# Substitutions in a minibinder against an Agarivorans DUF3316 protein

The surface that the binder covered combined a helix rich in lysine and arginine, an adjoining loop carrying tryptophan and phenylalanine, and another loop presenting serines and a leucine. It belonged to the target, a DUF3316 domain-containing protein from Agarivorans.

Target sequence: MVLFKRGVSLLLLSLCMFSQFTLAETASDSNWVLHKQRIEALLQAIEQADLTFVRNGSEHNPQQAGEHLRMKLKRAQNSWFAPDKESWTAEMFIDKLASKSSLSGKPYQIRFTNGEQVDSSIWLYQQLALYDQQQGAQ

Starting minibinder, 71 residues: MSMEELYKKLLDGEDMSLEELFKLGEGLLKEAKKNPEKYRDNLKVVAEEIEKAMKKKGVSDPRYEEIKKNV

Predicted complex (target, then binder):
Amino acid sequence: MVLFKRGVSLLLLSLCMFSQFTLAETASDSNWVLHKQRIEALLQAIEQADLTFVRNGSEHNPQQAGEHLRMKLKRAQNSWFAPDKESWTAEMFIDKLASKSSLSGKPYQIRFTNGEQVDSSIWLYQQLALYDQQQGAQ
Amino acid sequence: MSMEELYKKLLDGEDMSLEELFKLGEGLLKEAKKNPEKYRDNLKVVAEEIEKAMKKKGVSDPRYEEIKKNV
Repeated sequence: MVLFKRGVSLLLLSLCMFSQFTLAETASDSNWVLHKQRIEALLQAIEQADLTFVRNGSEHNPQQAGEHLRMKLKRAQNSWFAPDKESWTAEMFIDKLASKSSLSGKPYQIRFTNGEQVDSSIWLYQQLALYDQQQGAQ
Repeated sequence: MSMEELYKKLLDGEDMSLEELFKLGEGLLKEAKKNPEKYRDNLKVVAEEIEKAMKKKGVSDPRYEEIKKNV
């Protein structure tokens, strides 16, 4: 078996899943597309969730939260303080935009239907892990 | 308030005063003249917020016309 230095972290991965990793790894446009797809999956998870989103002491429904974060992402990608649009990862989206107020640094929260409330970053990283697992199973 | 802090207010979608909007808009205008593809969308957002704020107050300001023509 020929090994690449820069492969995925898995040693003996299945042949039938290899084409997806190879396609994403070998093209710079694929890396940009991958970043966009992972961010879009998070935004869709927010919009489809049966949750309450808490921002600066105010409650928002899933549609309102999604609209706010889509707007925040677009504005952030066009700033002189931010990395180039193509370098935005889903992790950067969570850490810089979706987890907290940019000005105050106050954490955003998610409240579940049972009343439990957590930092939005915790829930969003769980959603990202689920998305990544589903993509690896293809 | 620094330009970076004003920009963070814009990112968060917080209400901004007309003077805050003009300060941010004039800074973005300077940058948009150098790199329109990067900054024109945010300049347009600020121009729209300025227009709304001026309409609500019943005022006009020549600084808006310069910003508007660059979006």

Binder helix 1 supplied most of the starting interface, while helices 2 and 3 reached the region around target R75 and W80. Each step made substitutions in the template, meaning the best design so far, and was compared with it. All structures and binding effects described here came from computation, with none measured.

## Step 1: M3F+L11Q

M3F+L11Q was predicted to weaken binding greatly. Binder M3 had rested against target W80, and binder L11 against target K72, R75 and A76. The variant could not be placed reliably, so its contacts were unknown. A polar glutamine probably suited alanine and the hydrocarbon stems of lysine and arginine less well than leucine, although M3F may have contributed.

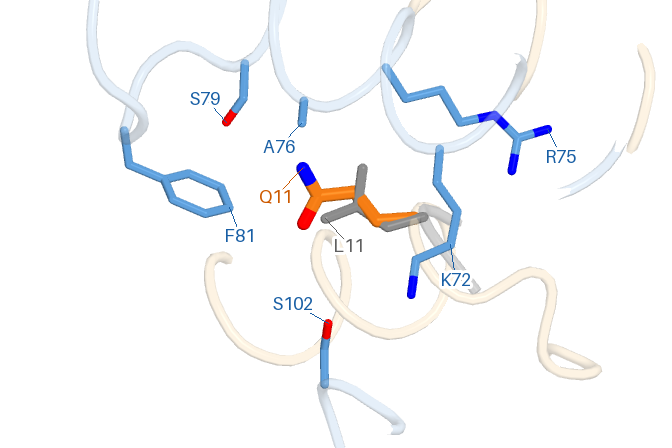
L11Q beside target K72, R75 and A76, with the old side chain gray, the new one orange and target residues blue. The close-ups each come from a single predicted structure, whose polar contacts are dashed; the text follows the consensus of the predictions, so the two can differ.

## Step 2: K8E+D12R+N42F

The predicted effect of K8E+D12R+N42F was strongly negative, and no dependable pose emerged. Binder D12 had formed a salt bridge with target K72, which arginine would be expected to repel. Binder K8 had touched target S102 and L103, while binder N42 had hydrogen-bonded to the target backbone at R75 and N78, something a phenyl ring cannot do. Any of these changes could have mattered.

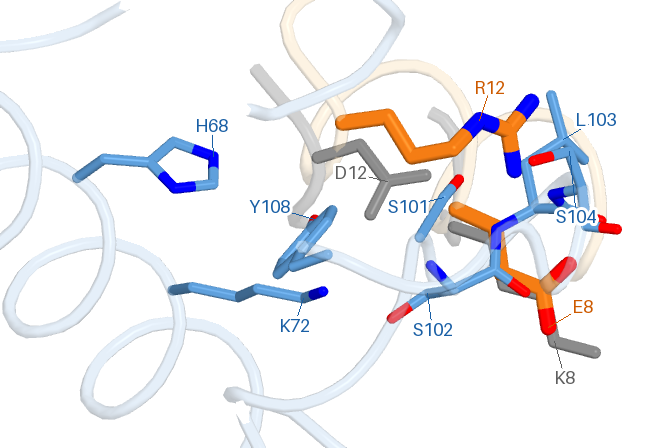
D12R+K8E overlaid on the template pose, near target K72, S101, S102 and L103.

## Step 3: L11D+E14M

With L11D+E14M, the design was far less likely to bind, by the model. Its position on the target was uncertain. Binder E14, in a loop, had only grazed target S101 and L103, making the loss of binder L11 the likelier cause. Aspartate might look attractive beside target K72 and R75, but this spot seemed to call for nonpolar packing rather than an opposite charge.

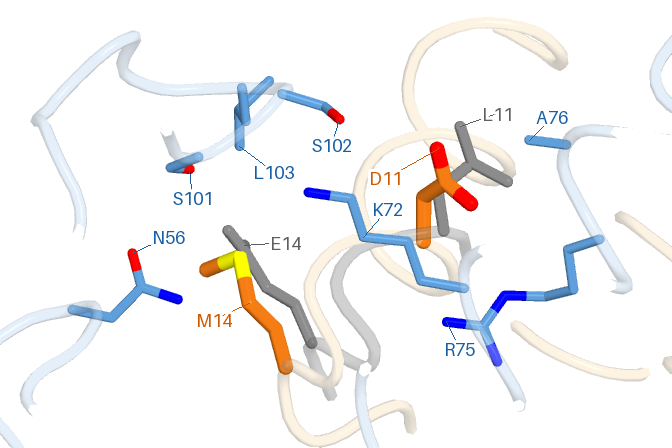
L11D+E14M with target K72, R75, A76, S101 and L103.

## Step 4: E4R+E5L+L11A

E4R+E5L+L11A was expected to reduce affinity sharply and yielded no trustworthy arrangement. In helix 1, binder E4 had lain against target F81, and binder E5 against target L103. Alanine kept position 11 nonpolar but was perhaps too small to fill leucine's space. Its effect could not be separated from the removal of the two negative charges.

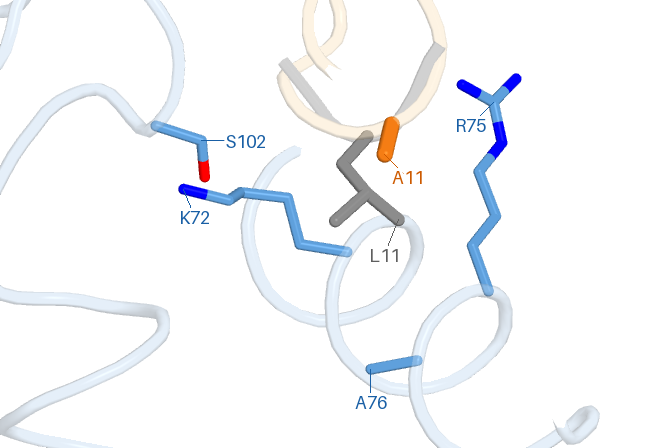
L11A facing target K72, R75 and A76.

## Step 5: L10F+D12L

For L10F+D12L, the predicted effect was large and negative, with the binding geometry unresolved. Binder L10 had hydrogen-bonded to target R75 through its backbone, which phenylalanine could in principle still do. Leucine at position 12, however, could not reproduce the salt bridge to target K72, making it the more plausible cause.

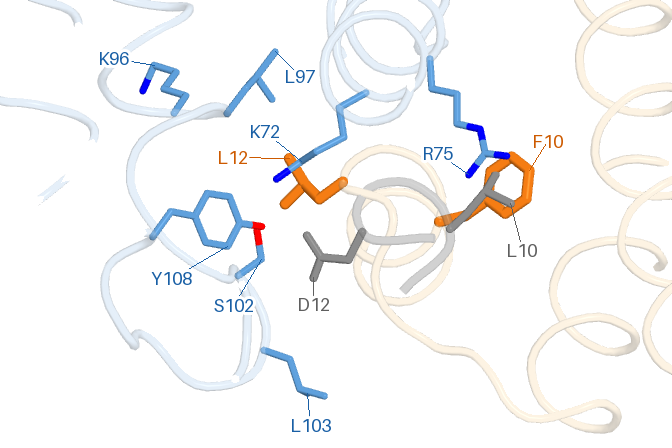
D12L+L10F among target K72, R75, S102 and L103.

## Step 6: D12F

D12F alone was predicted to weaken binding severely, leaving no credible pose. Besides pairing with target K72, binder D12 had hydrogen-bonded to target S101 and to the backbone of S102 and L103. A small carboxylate can accept hydrogen bonds from a loop while balancing a nearby lysine, and the bulky ring presumably did neither. The starting design remained the template.

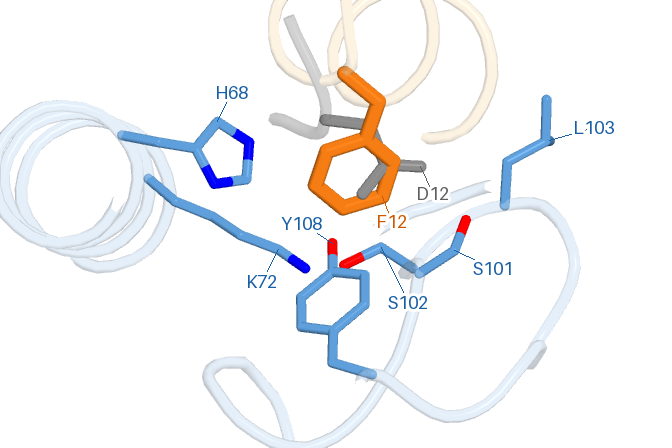
D12F overlaid on the template pose, beside target K72, S101, S102 and L103.

## Step 7: Y7F+D41F

Y7F+D41F was predicted to strengthen binding greatly. In helix 3, binder D41 had scarcely reached target K74 and N78, whereas F41 lay against K74, R75 and N78. Binder F7 stayed against target S79 but lost tyrosine's contact with F81 and its hydrogen bonds to the R75 and N78 backbone. Elsewhere, binder M1 gained contact with target L103.

An aromatic face covering the long side chains of the target helix offered a plausible explanation, although neither substitution was tested alone. Both were carried forward in the new template.

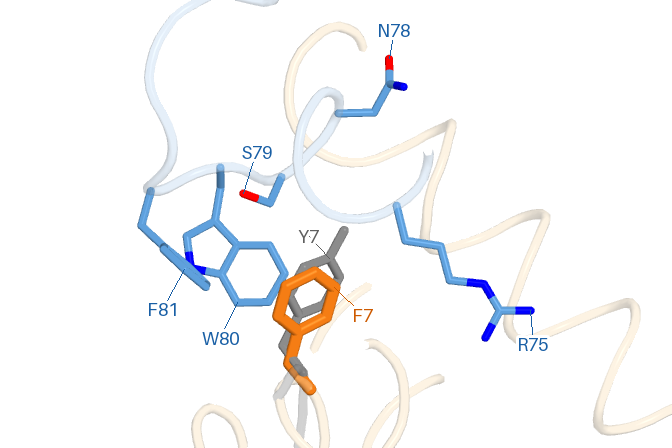
Y7F near target R75, N78, S79 and F81.

## Step 8: L10D+E14T

L10D+E14T made binding much less likely, by the model, and the variant had no reliable placement. Binder L10 had both packed against target R75 and hydrogen-bonded to it, while binder E14 had only brushed target N56 and L103. Putting a short, charged side chain at position 10 may have disturbed the packing or helix 1 itself.

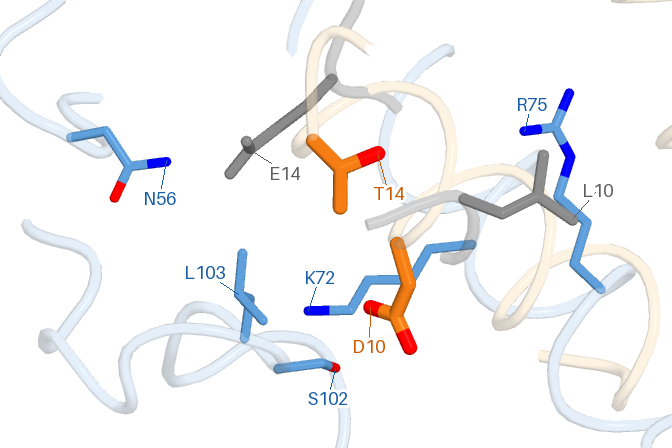
E14T+L10D overlaid on the template pose, with target N56, R75 and L103.

## Step 9: L28A+F41I+E49D

The predicted effect of L28A+F41I+E49D was strongly negative. Binder I41 reached only target N78, giving up K74 and R75. Binder A28, in helix 2, still touched target W80, and binder D49 just grazed target R75. Branched isoleucine probably covered the helix less well than a flat ring. Gains elsewhere, including a salt bridge from binder K38 to target D84, did not compensate.

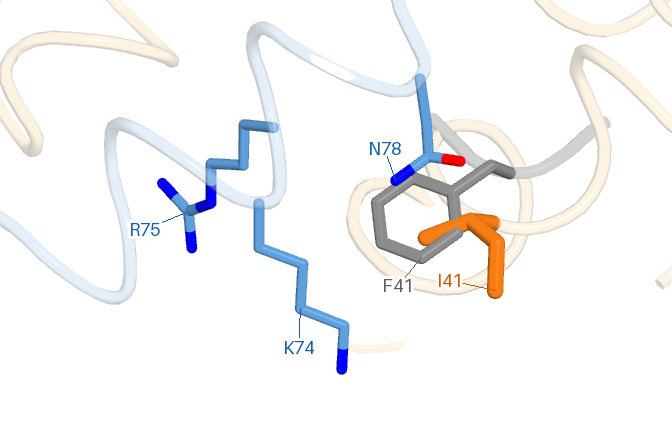
F41I against target K74, R75 and N78.

## Step 10: F7K+L10Y+L28M

F7K+L10Y+L28M was expected to reduce affinity. The binder shifted: K7 met target F81 instead of S79, Y10 kept target R75 and added F81, and M28 stayed on target W80. Binder E14 gained a salt bridge to target R55, but binder M1 and E5 left target L103, and binder K8 left target S102. The new contacts apparently did not repay those lost.

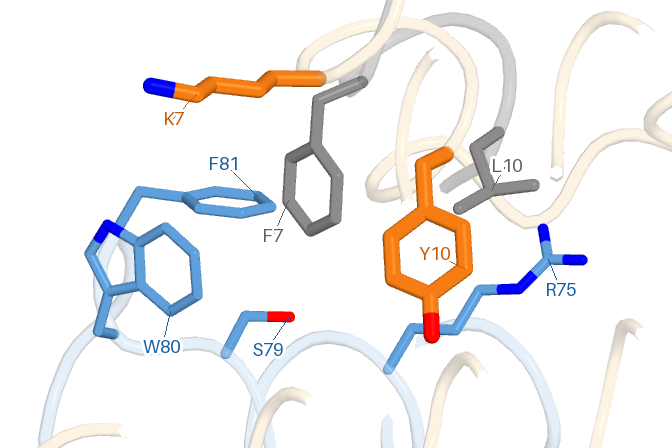
L10Y+F7K beside target R75, S79 and F81.

## Step 11: E5M+L10D+F41E

By the model, E5M+L10D+F41E was far less likely to bind, and no clear docking arrangement appeared. Binder E5 had touched target L103, while binder L10 and F41 had both rested on target R75. Exchanging that packing for acidic side chains probably cost more than charge attraction returned, though individual effects remained unknown.

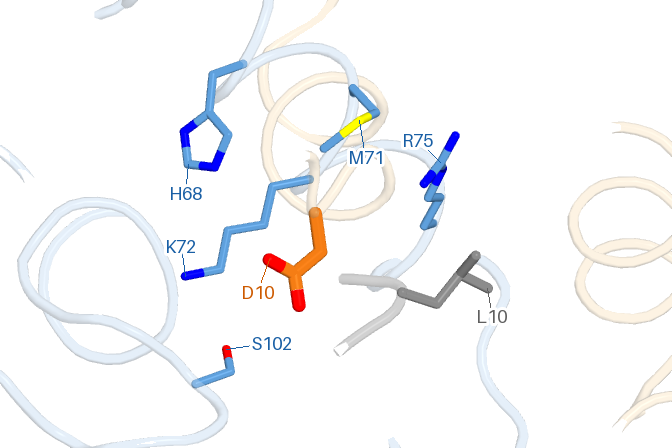
L10D overlaid on the template pose, near target K72 and R75.

## Step 12: L10E+Y39L+N42V

L10E+Y39L+N42V was predicted to weaken binding substantially. Binder E10 formed a salt bridge with target R75, and binder L39 kept target W80 while adding S79. Binder V42, however, merely touched target N78, where asparagine had hydrogen-bonded to the R75 and N78 backbone. Losing the amide may have loosened helix 3, and the added salt bridge did not rescue the combination.

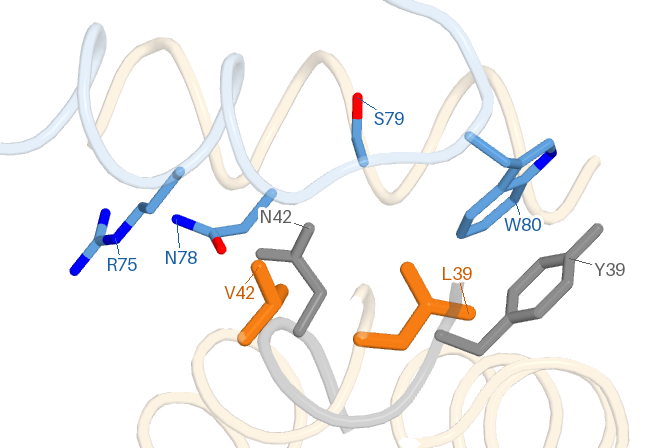
N42V+Y39L with target R75, N78, S79 and W80.

## Step 13: F41Y

The predicted effect of F41Y was positive, and this variant became the template. Binder Y41 lay against target K74, R75 and N78, just as phenylalanine had. Its hydroxyl may have suited these polar surroundings, but the unchanged contacts did not explain the gain.

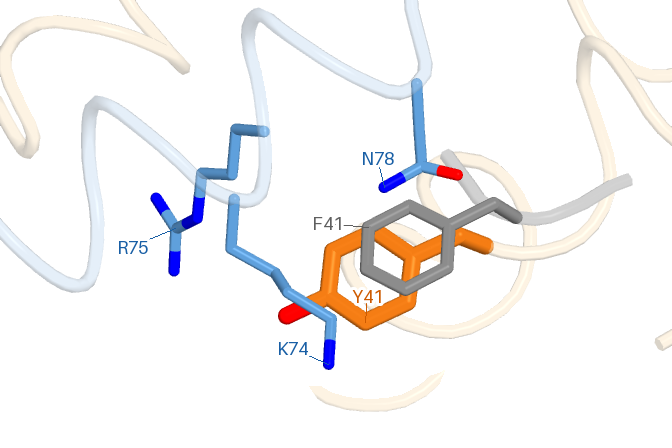
F41Y against target K74, R75 and N78.

## Step 14: L10I+L28I+Y41E

L10I+L28I+Y41E was expected to reduce affinity greatly. Binder E41 hardly reached target N78 and left K74 and R75, despite their opposite charge. Binder I10 kept only its backbone hydrogen bond to target R75, binder I28 lost target W80, and binder N42 lost its hydrogen bonds to the target backbone. Removing the ring plausibly unsettled helix 3, though the isoleucines may have shared responsibility.

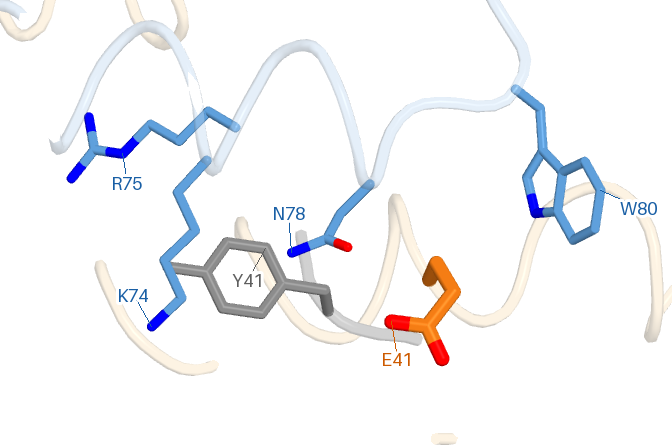
Y41E near target K74, R75 and N78.

## Step 15: D12Y

D12Y had a strongly negative predicted effect, with no convincing pose. Binder D12 had still linked target K72 to the S101–L103 loop. Tyrosine can form hydrogen bonds, but it is large and uncharged. Together with D12F, this suggested that the site depended on aspartate's compact size, its charge, or both.

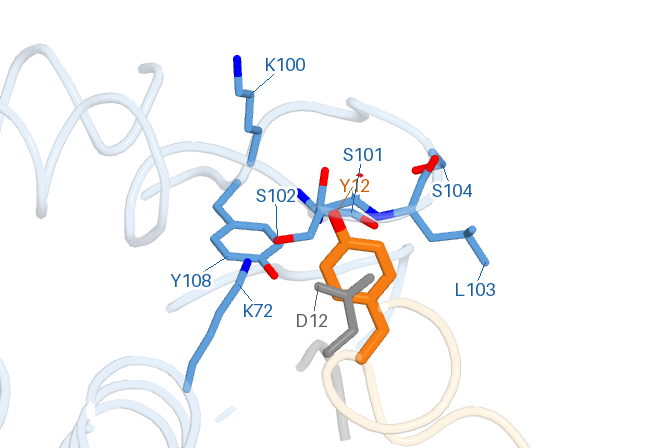
D12Y overlaid on the template pose, among target K72, S101, S102 and L103.

## Step 16: L10I

On its own, L10I was predicted to weaken binding. Binder I10 preserved both the packing and the backbone hydrogen bond with target R75, and binder F7 gained contact with that arginine. The contacts therefore offered no explanation. Isoleucine branches closer to the backbone than leucine and may have fitted helix 1 less comfortably in this template.

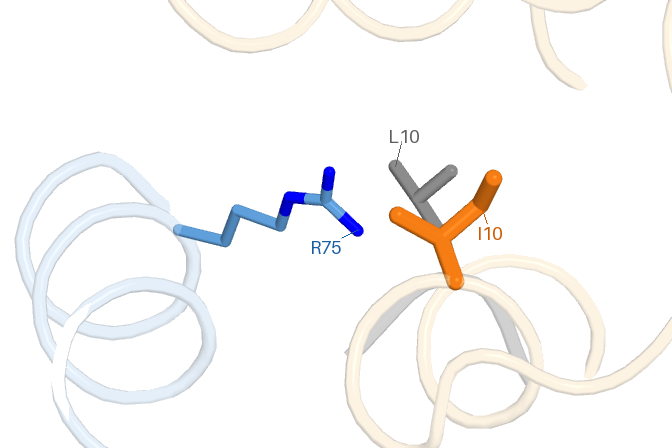
L10I beside target R75.

## Step 17: E4D+K38R+N42H

E4D+K38R+N42H left the design less likely to bind, by the model. Binder D4 traded packing against target F81 for a hydrogen bond to W80. Binder R38 gave up lysine's packing against target S79 and W80, instead hydrogen-bonding to the N78 and S79 backbone and pairing with D84. Binder H42 kept the hydrogen bond to the backbone of target R75 but not N78. Since polar groups must shed water to pair, the new bonds may have been worth less than the lost packing.

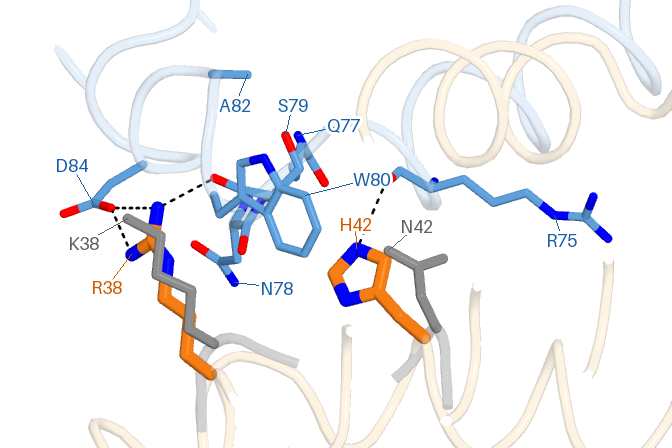
K38R+N42H with target R75, N78, S79, W80 and D84.

## Step 18: L10I+E31K+Y41F

L10I+E31K+Y41F was expected to enhance affinity and became the template. Binder I10 stayed against target R75 without its backbone hydrogen bond, binder F41 covered the same residues as tyrosine, and position 31 in helix 2 had no persistent target contact before or after. Binder N42 moved from target R75 toward S79 and W80, hydrogen-bonding to the W80 backbone.

Single substitutions had favored leucine at 10 and tyrosine at 41, so either E31K acted indirectly or the substitutions worked differently together. The contacts did not settle which.

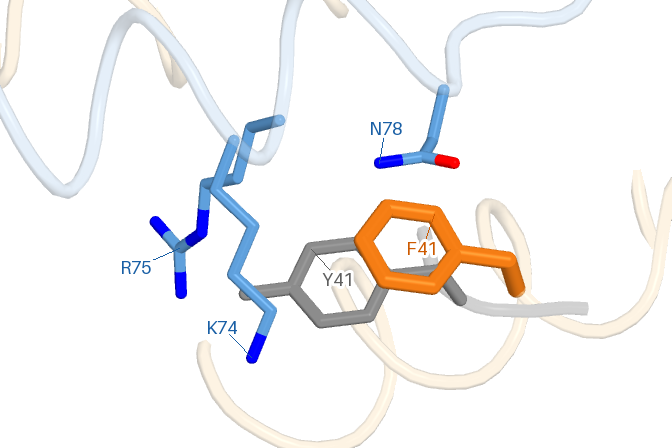
Y41F against target K74, R75 and N78.

## The resulting design: Y7F+L10I+E31K+D41F

The best design overall came from step 18. Relative to the start it carried Y7F+L10I+E31K+D41F, which was predicted to strengthen binding greatly, and its interface was modelled with confidence.

Final sequence: MSMEELFKKILDGEDMSLEELFKLGEGLLKKAKKNPEKYRFNLKVVAEEIEKAMKKKGVSDPRYEEIKKNV

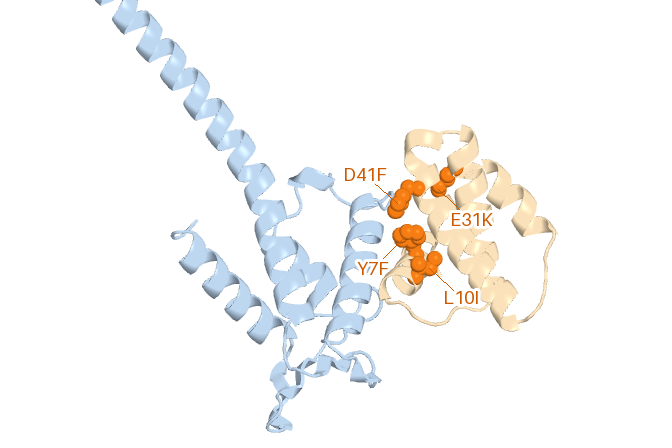
The whole final complex, with the target pale blue, the binder pale orange and side chains differing from the start as orange spheres.

## What the target wanted from a binder

In binder helix 1, the predictions favored aspartate at 12, joining target K72 to the S101–L103 loop, and leucine at 11, against target K72, R75 and A76. Every variant replacing either fared far worse, although L11 was never changed alone. Position 10 suited leucine or isoleucine, depending on the other substitutions, and phenylalanine at 7 lay against the target's aromatic loop.

In helix 3, they favored an aromatic ring at 41 across target K74, R75 and N78, with asparagine at 42 reaching the target backbone. In the final model, binder M3, L28, K38 and Y39 also surrounded target W80, while binder E48 and E49 formed salt bridges with target R75.

The predictions argued against bulky residues at 12, small or polar ones at 11, and acidic ones at 10 or 41, though much of that evidence came from combined substitutions. Despite its positive charge, the target helix appeared to prefer nonpolar or aromatic packing from binder positions 10, 11 and 41.